Designing a minibinder against polyprenyl synthetase from Actinomycetes

Target sequence: MTSTDAATEGHEADVLLERTRSAVDPQLRAAVESLPGGMRRVAMYHFGWQNADGSPASGQAGKAVRPALVLAAARAAGGDPERAVRAAVAVELAHNFTLLHDDVIDEDATRRHRPTAWAVFGIPDAVITGDAMLALAQRLLAEDPHPAAARASARLSTCVIELCAGQQADCAFEERGPDDVSLDECLTMAMAKTGALLGCACALGALYAGADERSVDAMDGFGREAGLAFQLIDDLIGIWGTRPVRANRSARTWPRTRSHCRWWPRSPPAPRPPPSWPPSTKGP

Starting binder sequence: MESEEEKKEEKEEFVEEVEEDIEFMRKIQDKVIEIFEEAVKSDDDDDDDDDDDEEEKKEKLEKNLKELMKVFIVFILSKFQKMMEKI

Predicted complex (target, then binder):
Amino acid sequence: MTSTDAATEGHEADVLLERTRSAVDPQLRAAVESLPGGMRRVAMYHFGWQNADGSPASGQAGKAVRPALVLAAARAAGGDPERAVRAAVAVELAHNFTLLHDDVIDEDATRRHRPTAWAVFGIPDAVITGDAMLALAQRLLAEDPHPAAARASARLSTCVIELCAGQQADCAFEERGPDDVSLDECLTMAMAKTGALLGCACALGALYAGADERSVDAMDGFGREAGLAFQLIDDLIGIWGTRPVRANRSARTWPRTRSHCRWWPRSPPAPRPPPSWPPSTKGP
Amino acid sequence: MESEEEKKEEKEEFVEEVEEDIEFMRKIQDKVIEIFEEAVKSDDDDDDDDDDDEEEKKEKLEKNLKELMKVFIVFILSKFQKMMEKI
Repeated sequence: MTSTDAATEGHEADVLLERTRSAVDPQLRAAVESLPGGMRRVAMYHFGWQNADGSPASGQAGKAVRPALVLAAARAAGGDPERAVRAAVAVELAHNFTLLHDDVIDEDATRRHRPTAWAVFGIPDAVITGDAMLALAQRLLAEDPHPAAARASARLSTCVIELCAGQQADCAFEERGPDDVSLDECLTMAMAKTGALLGCACALGALYAGADERSVDAMDGFGREAGLAFQLIDDLIGIWGTRPVRANRSARTWPRTRSHCRWWPRSPPAPRPPPSWPPSTKGP
Repeated sequence: MESEEEKKEEKEEFVEEVEEDIEFMRKIQDKVIEIFEEAVKSDDDDDDDDDDDEEEKKEKLEKNLKELMKVFIVFILSKFQKMMEKI
């Protein structure tokens, strides 16, 4: 009984994520296809739906974790998840615009074993497509007749500002020595780059369910803290999962040079930060 | 139909349940930080240790991290399932 509980729950999560894709991917794809010509081609490539030459491809939009959180939060708060699908699409568009821009900023030439959008189409087109994708996310919310849509748009905008602040902090950390970045700074950055959008996803779900502001804020906190916890665990597993057993006494060879983890004091690099990072400080 | 008092109590219970989940996740974060700090401290303090003992400590640490990730994944998956069923 207990030996199969984790496997059973893992299978149920895959079913829930697949249900989310079925509900969300048609609207996500339709939104992307509404973009004008050149930007549409770049976005369709990014999502894996087209090859670089424009021919169809059989890729998927990703794991749909953030859209799933929107729908699950809507249900948990007493609402109809179907009415929150547009909010889930908007969150996924915001996530993916950050991927387009982060690949440029981090000079990442590959993603999921394919060349990144900037590597195929050039930096200007990747940046412009990311800009358009963010605007598309906001337009979807603005056009939604749902009474929560204006407040959802405001929360998503605030979240994107936090994401930008986190990315700015991540870039600034690259100019500092690894011992100059405190744990608190790393955690704040990780919250800004990872937790904030997961918090926003849960908040938007609750908001579309008609939940009061206290409940919406609690769901934001839930998503934020879950995202931070996941990122910290994932970073540590990545460090230890790649180390040879024969790494002797060289714990200092922990991947200090890996981009995800290089800001973590002494060994694990900083997770990608959430956008709640204040502009700020090396210390008191 | 539920009374105004019953609706208020239900909202308070929802928030309390969510806040308990937040506290659990913060405990997971604290545990991860403790595991990391223990690993860094052990590495910095070693001058004369047996190499076999050091490798055994690193293997135990990796095993503990993988177990912690399994617990966290099960908790998150359980919360997704419970959230989808609660309504």

All structures and binding effects described here came from computation, and none was measured.

Step 1. The starting design served as the first template, meaning the best design so far. The swap D43->M replaced an aspartate in the binder's first helix that only grazed target R249. In silico, it should hardly alter affinity for the target, and the template was kept. The methionine lay against target W240 and W254, and nearby, binder E54 formed a salt bridge with target R243. Methionine generally suits aromatic rings, but these new contacts brought no clear advantage.

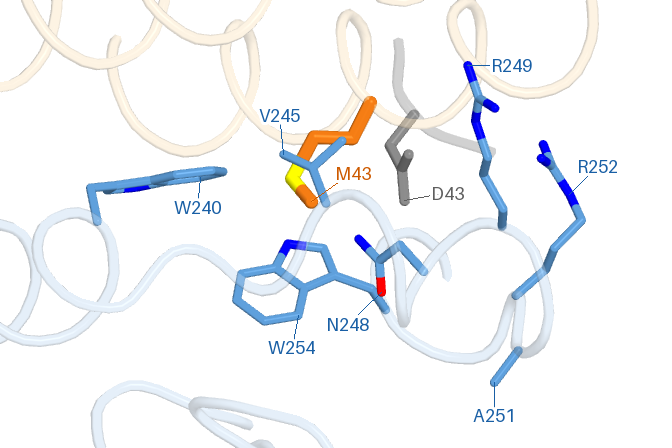
D43->M near target W240, R249 and W254, with the old side chain in gray, the new one in orange and target residues in blue. Only one of the repeated predictions is pictured each time, with dashes for its possible hydrogen bonds; some don't hold up in repeat predictions, and the text doesn't count them.

Step 2. I73->Q put an amide in place of an isoleucine in the binder's second helix that had no lasting contact with the target. Predicted binding, given this swap, stayed about level, so the template stood. The glutamine found no steady partner either, and binder V74 lost touch with target A6. The position seemed to contribute little directly to the interface.

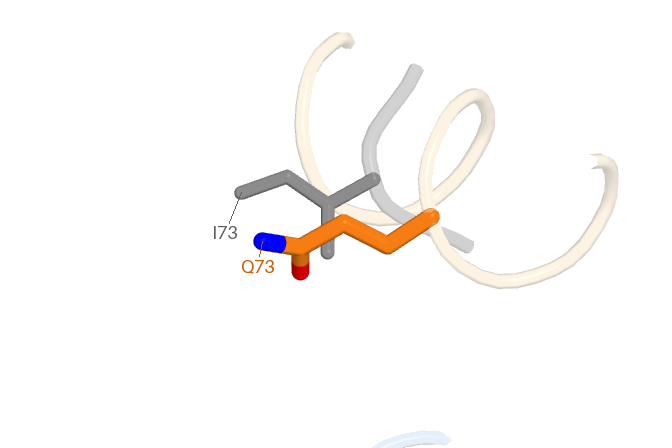
I73->Q, with no target residue near enough to be drawn.

Step 3. I87->V shortened the binder's last residue, which rested on target R75 and G78. For this variant, the predicted result was near parity with the template, and the swap was not retained. Valine, one carbon smaller, still reached R75 but no longer G78. That contact at the end of the chain probably mattered little.

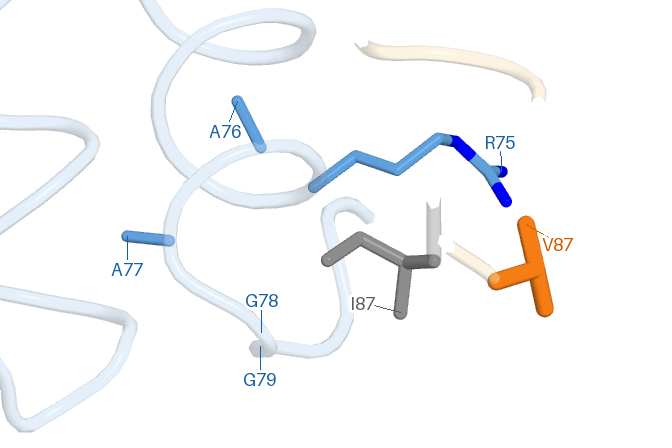
I87->V beside target R75, A76 and G78.

Step 4. S78->D + Q81->N changed two polar residues in the binder's second helix. S78 had brushed target E9, and Q81 had brushed target E12 and L16. In silico, the pair should leave affinity about the same, and the template did not change. N81 made a hydrogen bond to E12, while D78 brought a negative charge close to the similarly charged E9. Binder F72 also lost contact with target I233. Attraction and repulsion may have offset each other, or both may have been weak.

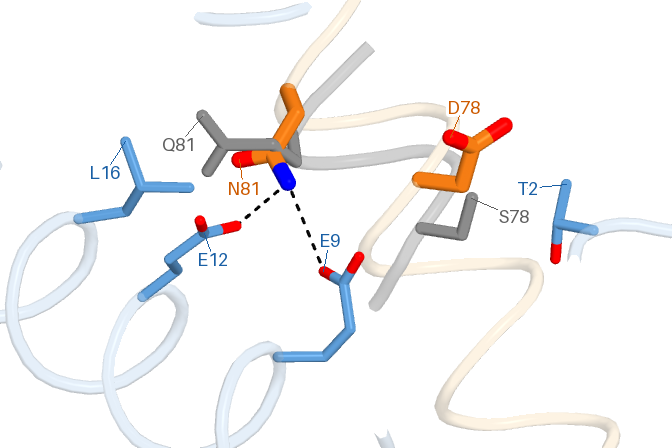
S78->D + Q81->N opposite target E9, E12 and L16.

Step 5. D46->Y introduced an aromatic ring into the binder's acidic loop, where the aspartate made only glancing contact with target R249. Computed binding with this swap held roughly steady, and the template was again kept. The tyrosine settled on no target residue, so its larger surface apparently went unused.

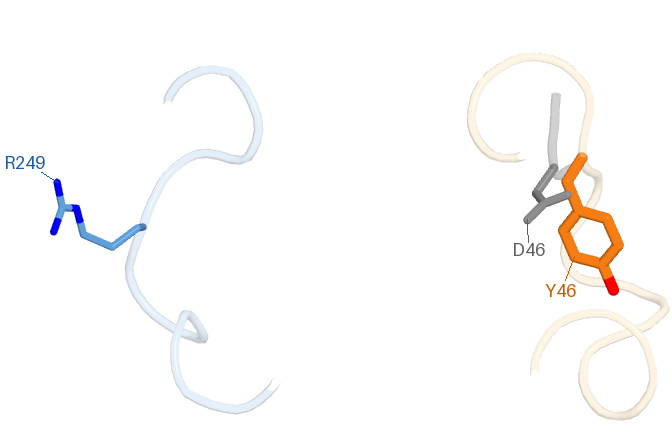
D46->Y near target R249.

Step 6. M25->F + K58->L altered one residue in each binder helix. M25, in the first, lay on target F222, E225 and A226, while K58, in the second, just reached target W240 and R243. The predicted result for this variant was a large gain in binding, and it became the template. F25 kept the same three partners, L58 only grazed R243, and binder F36 added a contact with W240. A rigid ring may have filled the space beside F222 and the small A226 better than a flexible methionine. Leucine also removed a positive charge near R243 and may have steadied the helix. Since the swaps came together, neither could be credited alone.

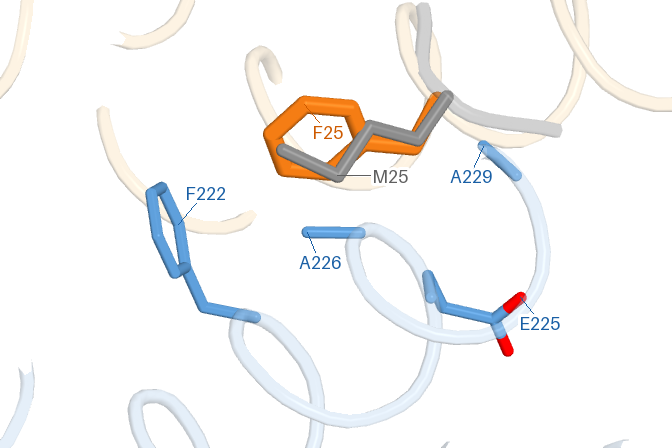
M25->F against target F222, E225, A226 and A229.

Step 7. I73->Q was tried again, now on the template carrying F25 and L58, where the isoleucine still had no steady target partner. In silico, the swap should lower affinity here, and it was dropped. The glutamine grazed target F230. Neighboring contacts shifted as well: binder K66 took over from binder M69 on target I237, and binder V74 replaced binder L77 on target E9. These exchanges did not clearly explain the loss. Together with step 2, the result suggested that the cost of a swap can depend on the rest of the binder.

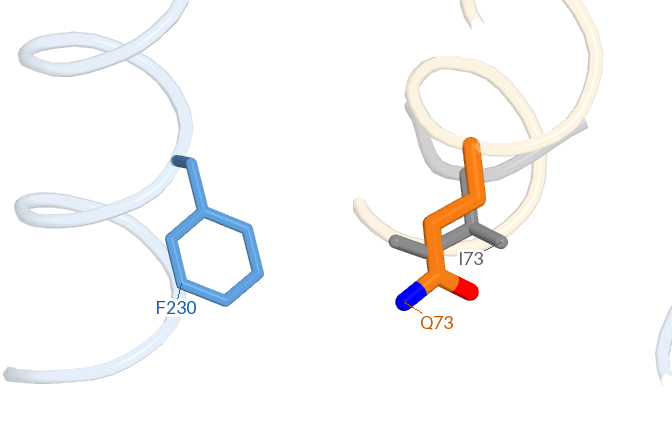
I73->Q next to target F230.

Step 8. R26->N + F36->R changed two interface residues in the binder's first helix. R26 formed a salt bridge with target E225, and F36 sat among target L236, W240, W264 and P265. Given these swaps, predicted binding fell sharply, and the template was retained. N26 held E225 by a hydrogen bond alone. R36 hydrogen-bonded to the backbone of target loop residues W264 and P265 and still leaned on W264, but it lost L236 and W240. The new polar bonds probably could not repay the loss of a charge pair and of an aromatic ring in a hydrophobic patch, although each swap's share remained unknown.

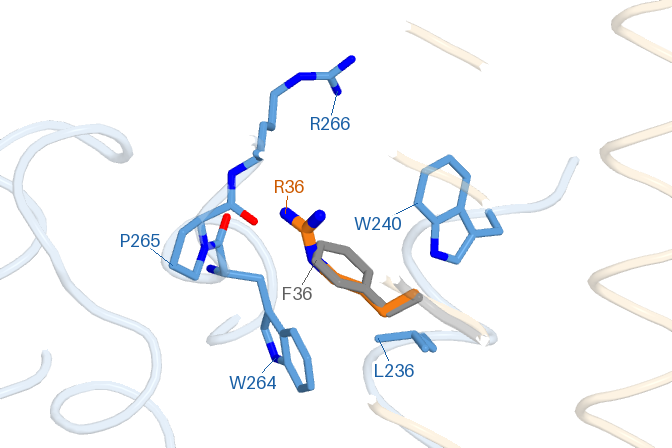
F36->R among target L236, W240, W264 and P265.

Step 9. V40->I + L77->F enlarged two hydrophobic binder residues. V40, in the first helix, touched target R266 and S267, and L77, in the second, touched target E9 and A13. The computed result was a loss of binding relative to the template, so neither swap was carried forward. I40 made only faint contact with target P265 and S267, while F77 met the same residues as the leucine had. The extra bulk found no additional firm contact and may have fitted less well at either site.

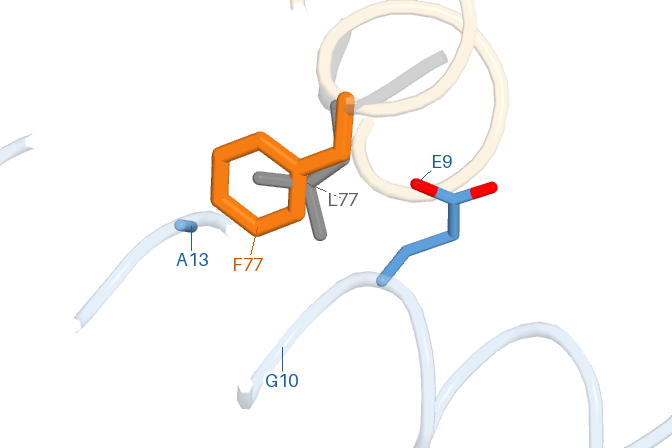
L77->F facing target E9, G10 and A13.

Step 10. Q81->V placed a small branched side chain in the binder's second helix, where the template's glutamine hydrogen-bonded to target E12. In silico, this swap should raise affinity, and the variant became the template. Valine gave up the hydrogen bond but nestled against target E12, A13 and L16. Next door, binder F80 gained target A13 and L17 while losing L69, and binder K79 reached target F222. This stretch of target helix seemed to prefer a compact nonpolar partner to an amide, which also fitted the lack of any gain from the pair containing N81 in step 4.

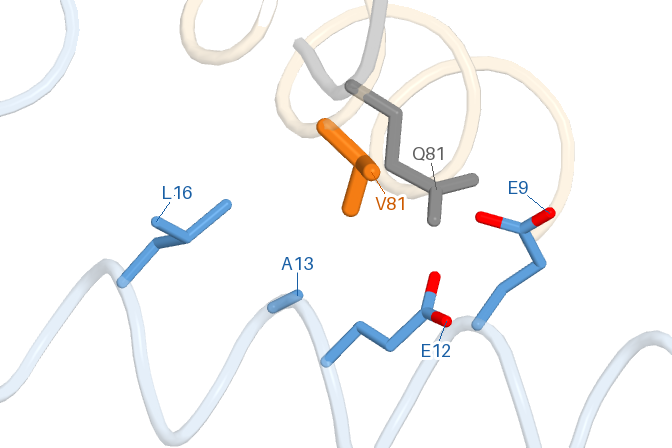
Q81->V beside target E9, E12, A13 and L16.

Step 11. F80->M + M84->W changed two residues a turn apart in the binder's second helix. F80 was lodged among target A13, L16, L17, A68 and A72, and M84 touched target L16 and A72. With this pair, modelled binding dropped, and the template stayed. M80 kept L16 and L17 and picked up target L69, but lost all three alanines. W84 lay on target L16, L71 and P81. Alanines leave room that a broad ring can fill, so removing the phenylalanine was a plausible cause, though this step alone could not separate the swaps.

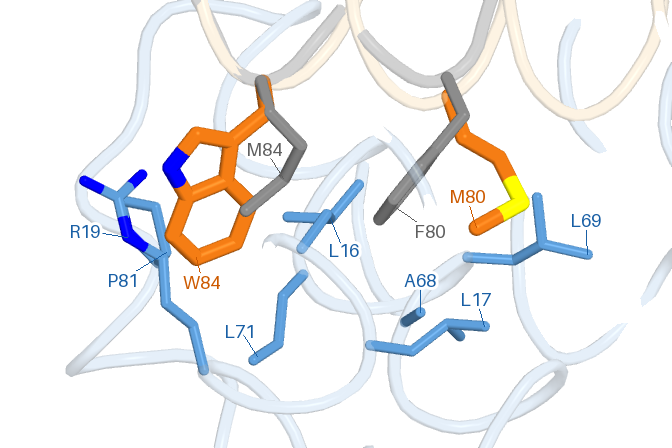
F80->M + M84->W among target L16, L17, A68, L69, L71 and P81.

Step 12. E10->L + M84->W paired the same tryptophan with a swap in the binder's first helix. Binder E10 had no stable target contact, and M84 rested on target L16 and A72. The predicted result was a large loss against the template, and the pair was discarded. L10 likewise stayed clear of the target. W84 touched target L16, R19 and R75, with a backbone hydrogen bond to R75. Elsewhere, binder I28, K79 and F80 lost target I233, F222 and L17, respectively. The binder may have shifted in its seat, but the contacts at the swapped positions did not account for so large a fall.

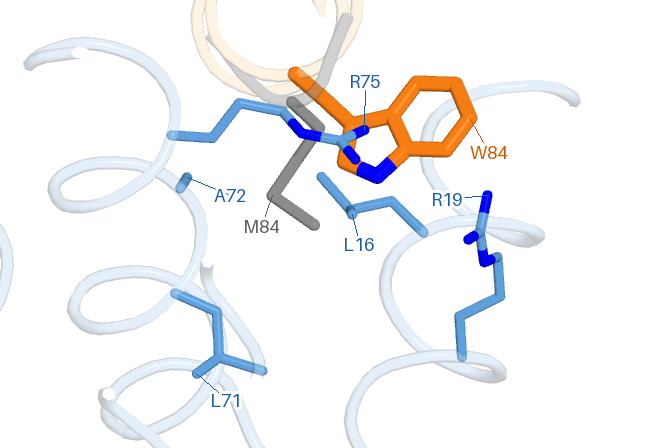
M84->W near target L16, R19 and R75.

Step 13. Q29->I + V32->L changed the middle of the binder's first helix. Q29 hydrogen-bonded to both the backbone and side chain of target E225 and lay along target L228, A229 and L232. V32 fitted against target L232, I233 and L236. In silico, the pair should lower affinity greatly, so the template held. I29 kept the nonpolar contacts but could make neither hydrogen bond. L32 added A229, while binder I28 lost both A229 and I233. Leaving E225 without its amide partner, crowding by the longer leucine, or both could have been responsible.

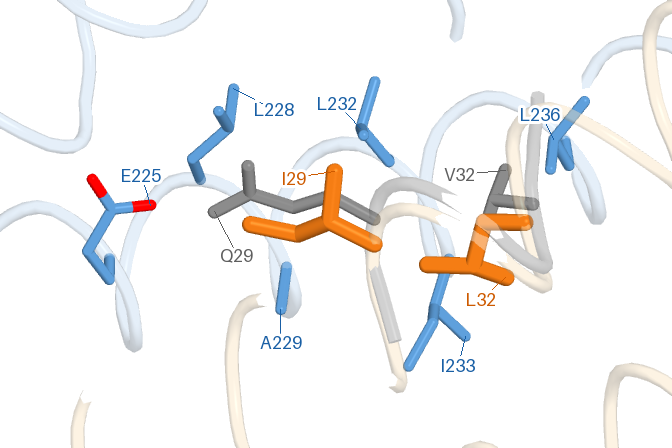
Q29->I + V32->L along target E225, L228, A229, L232, I233 and L236.

Step 14. M84->W was tested alone, replacing the binder methionine that touched target L16 and A72. Predicted binding, given this swap, remained about level, and the template was kept. The tryptophan preserved both contacts and added target L71, R75 and P81, so a wider footprint did not in itself help. The losses in steps 11 and 12 therefore probably arose from F80->M and E10->L, alone or in combination with the tryptophan.

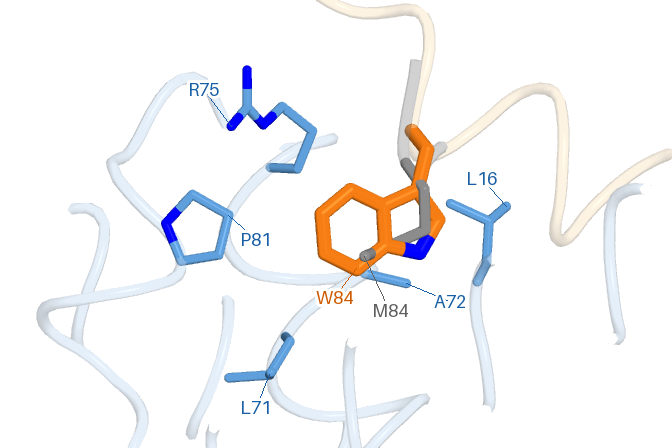
M84->W against target L16, L71, A72, R75 and P81.

The best design overall was the template from step 10, carrying M25->F + K58->L + Q81->V. It was predicted to bind far better than the starting design, with a confidently modelled interface.

Final binder sequence: MESEEEKKEEKEEFVEEVEEDIEFFRKIQDKVIEIFEEAVKSDDDDDDDDDDDEEEKLEKLEKNLKELMKVFIVFILSKFVKMMEKI

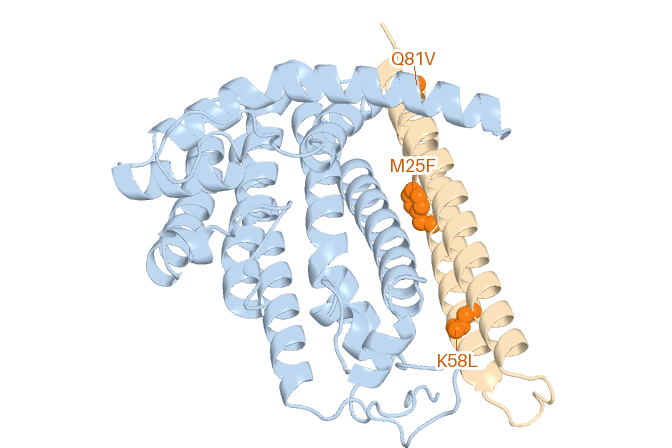
The final complex, with the target in pale blue, the binder in pale orange and side chains that differ from the start as orange spheres.

For this target, the predictions favored a largely hydrophobic two-helix face with polar anchors at target E225. On the binder's first helix, that meant an aromatic ring at 25 beside target F222 (tested only together with L58), a small branched residue at 32, and another ring at 36 against target L236, W240 and W264. Binder R26 and Q29 supplied the salt bridge and hydrogen bonds to E225. Support for keeping 26, 29, 32 and 36 came from paired swaps only.

On the second helix, the predictions favored phenylalanine at binder 80 and a compact nonpolar residue at 81, both facing target A13 and L16, while 84 accepted methionine or tryptophan. Binder F14, V18, I22, L65, M69, F72 and M83 also made nonpolar contacts but were never varied.

The predictions argued against stripping the polar partners from target E225, putting a charge at binder 36, or enlarging binder 40 and 77 together. Swaps at binder 43, 46 and 87 offered no expected benefit, and those at binder 10 and 73 suggested caution even with residues that made no steady contact with the target.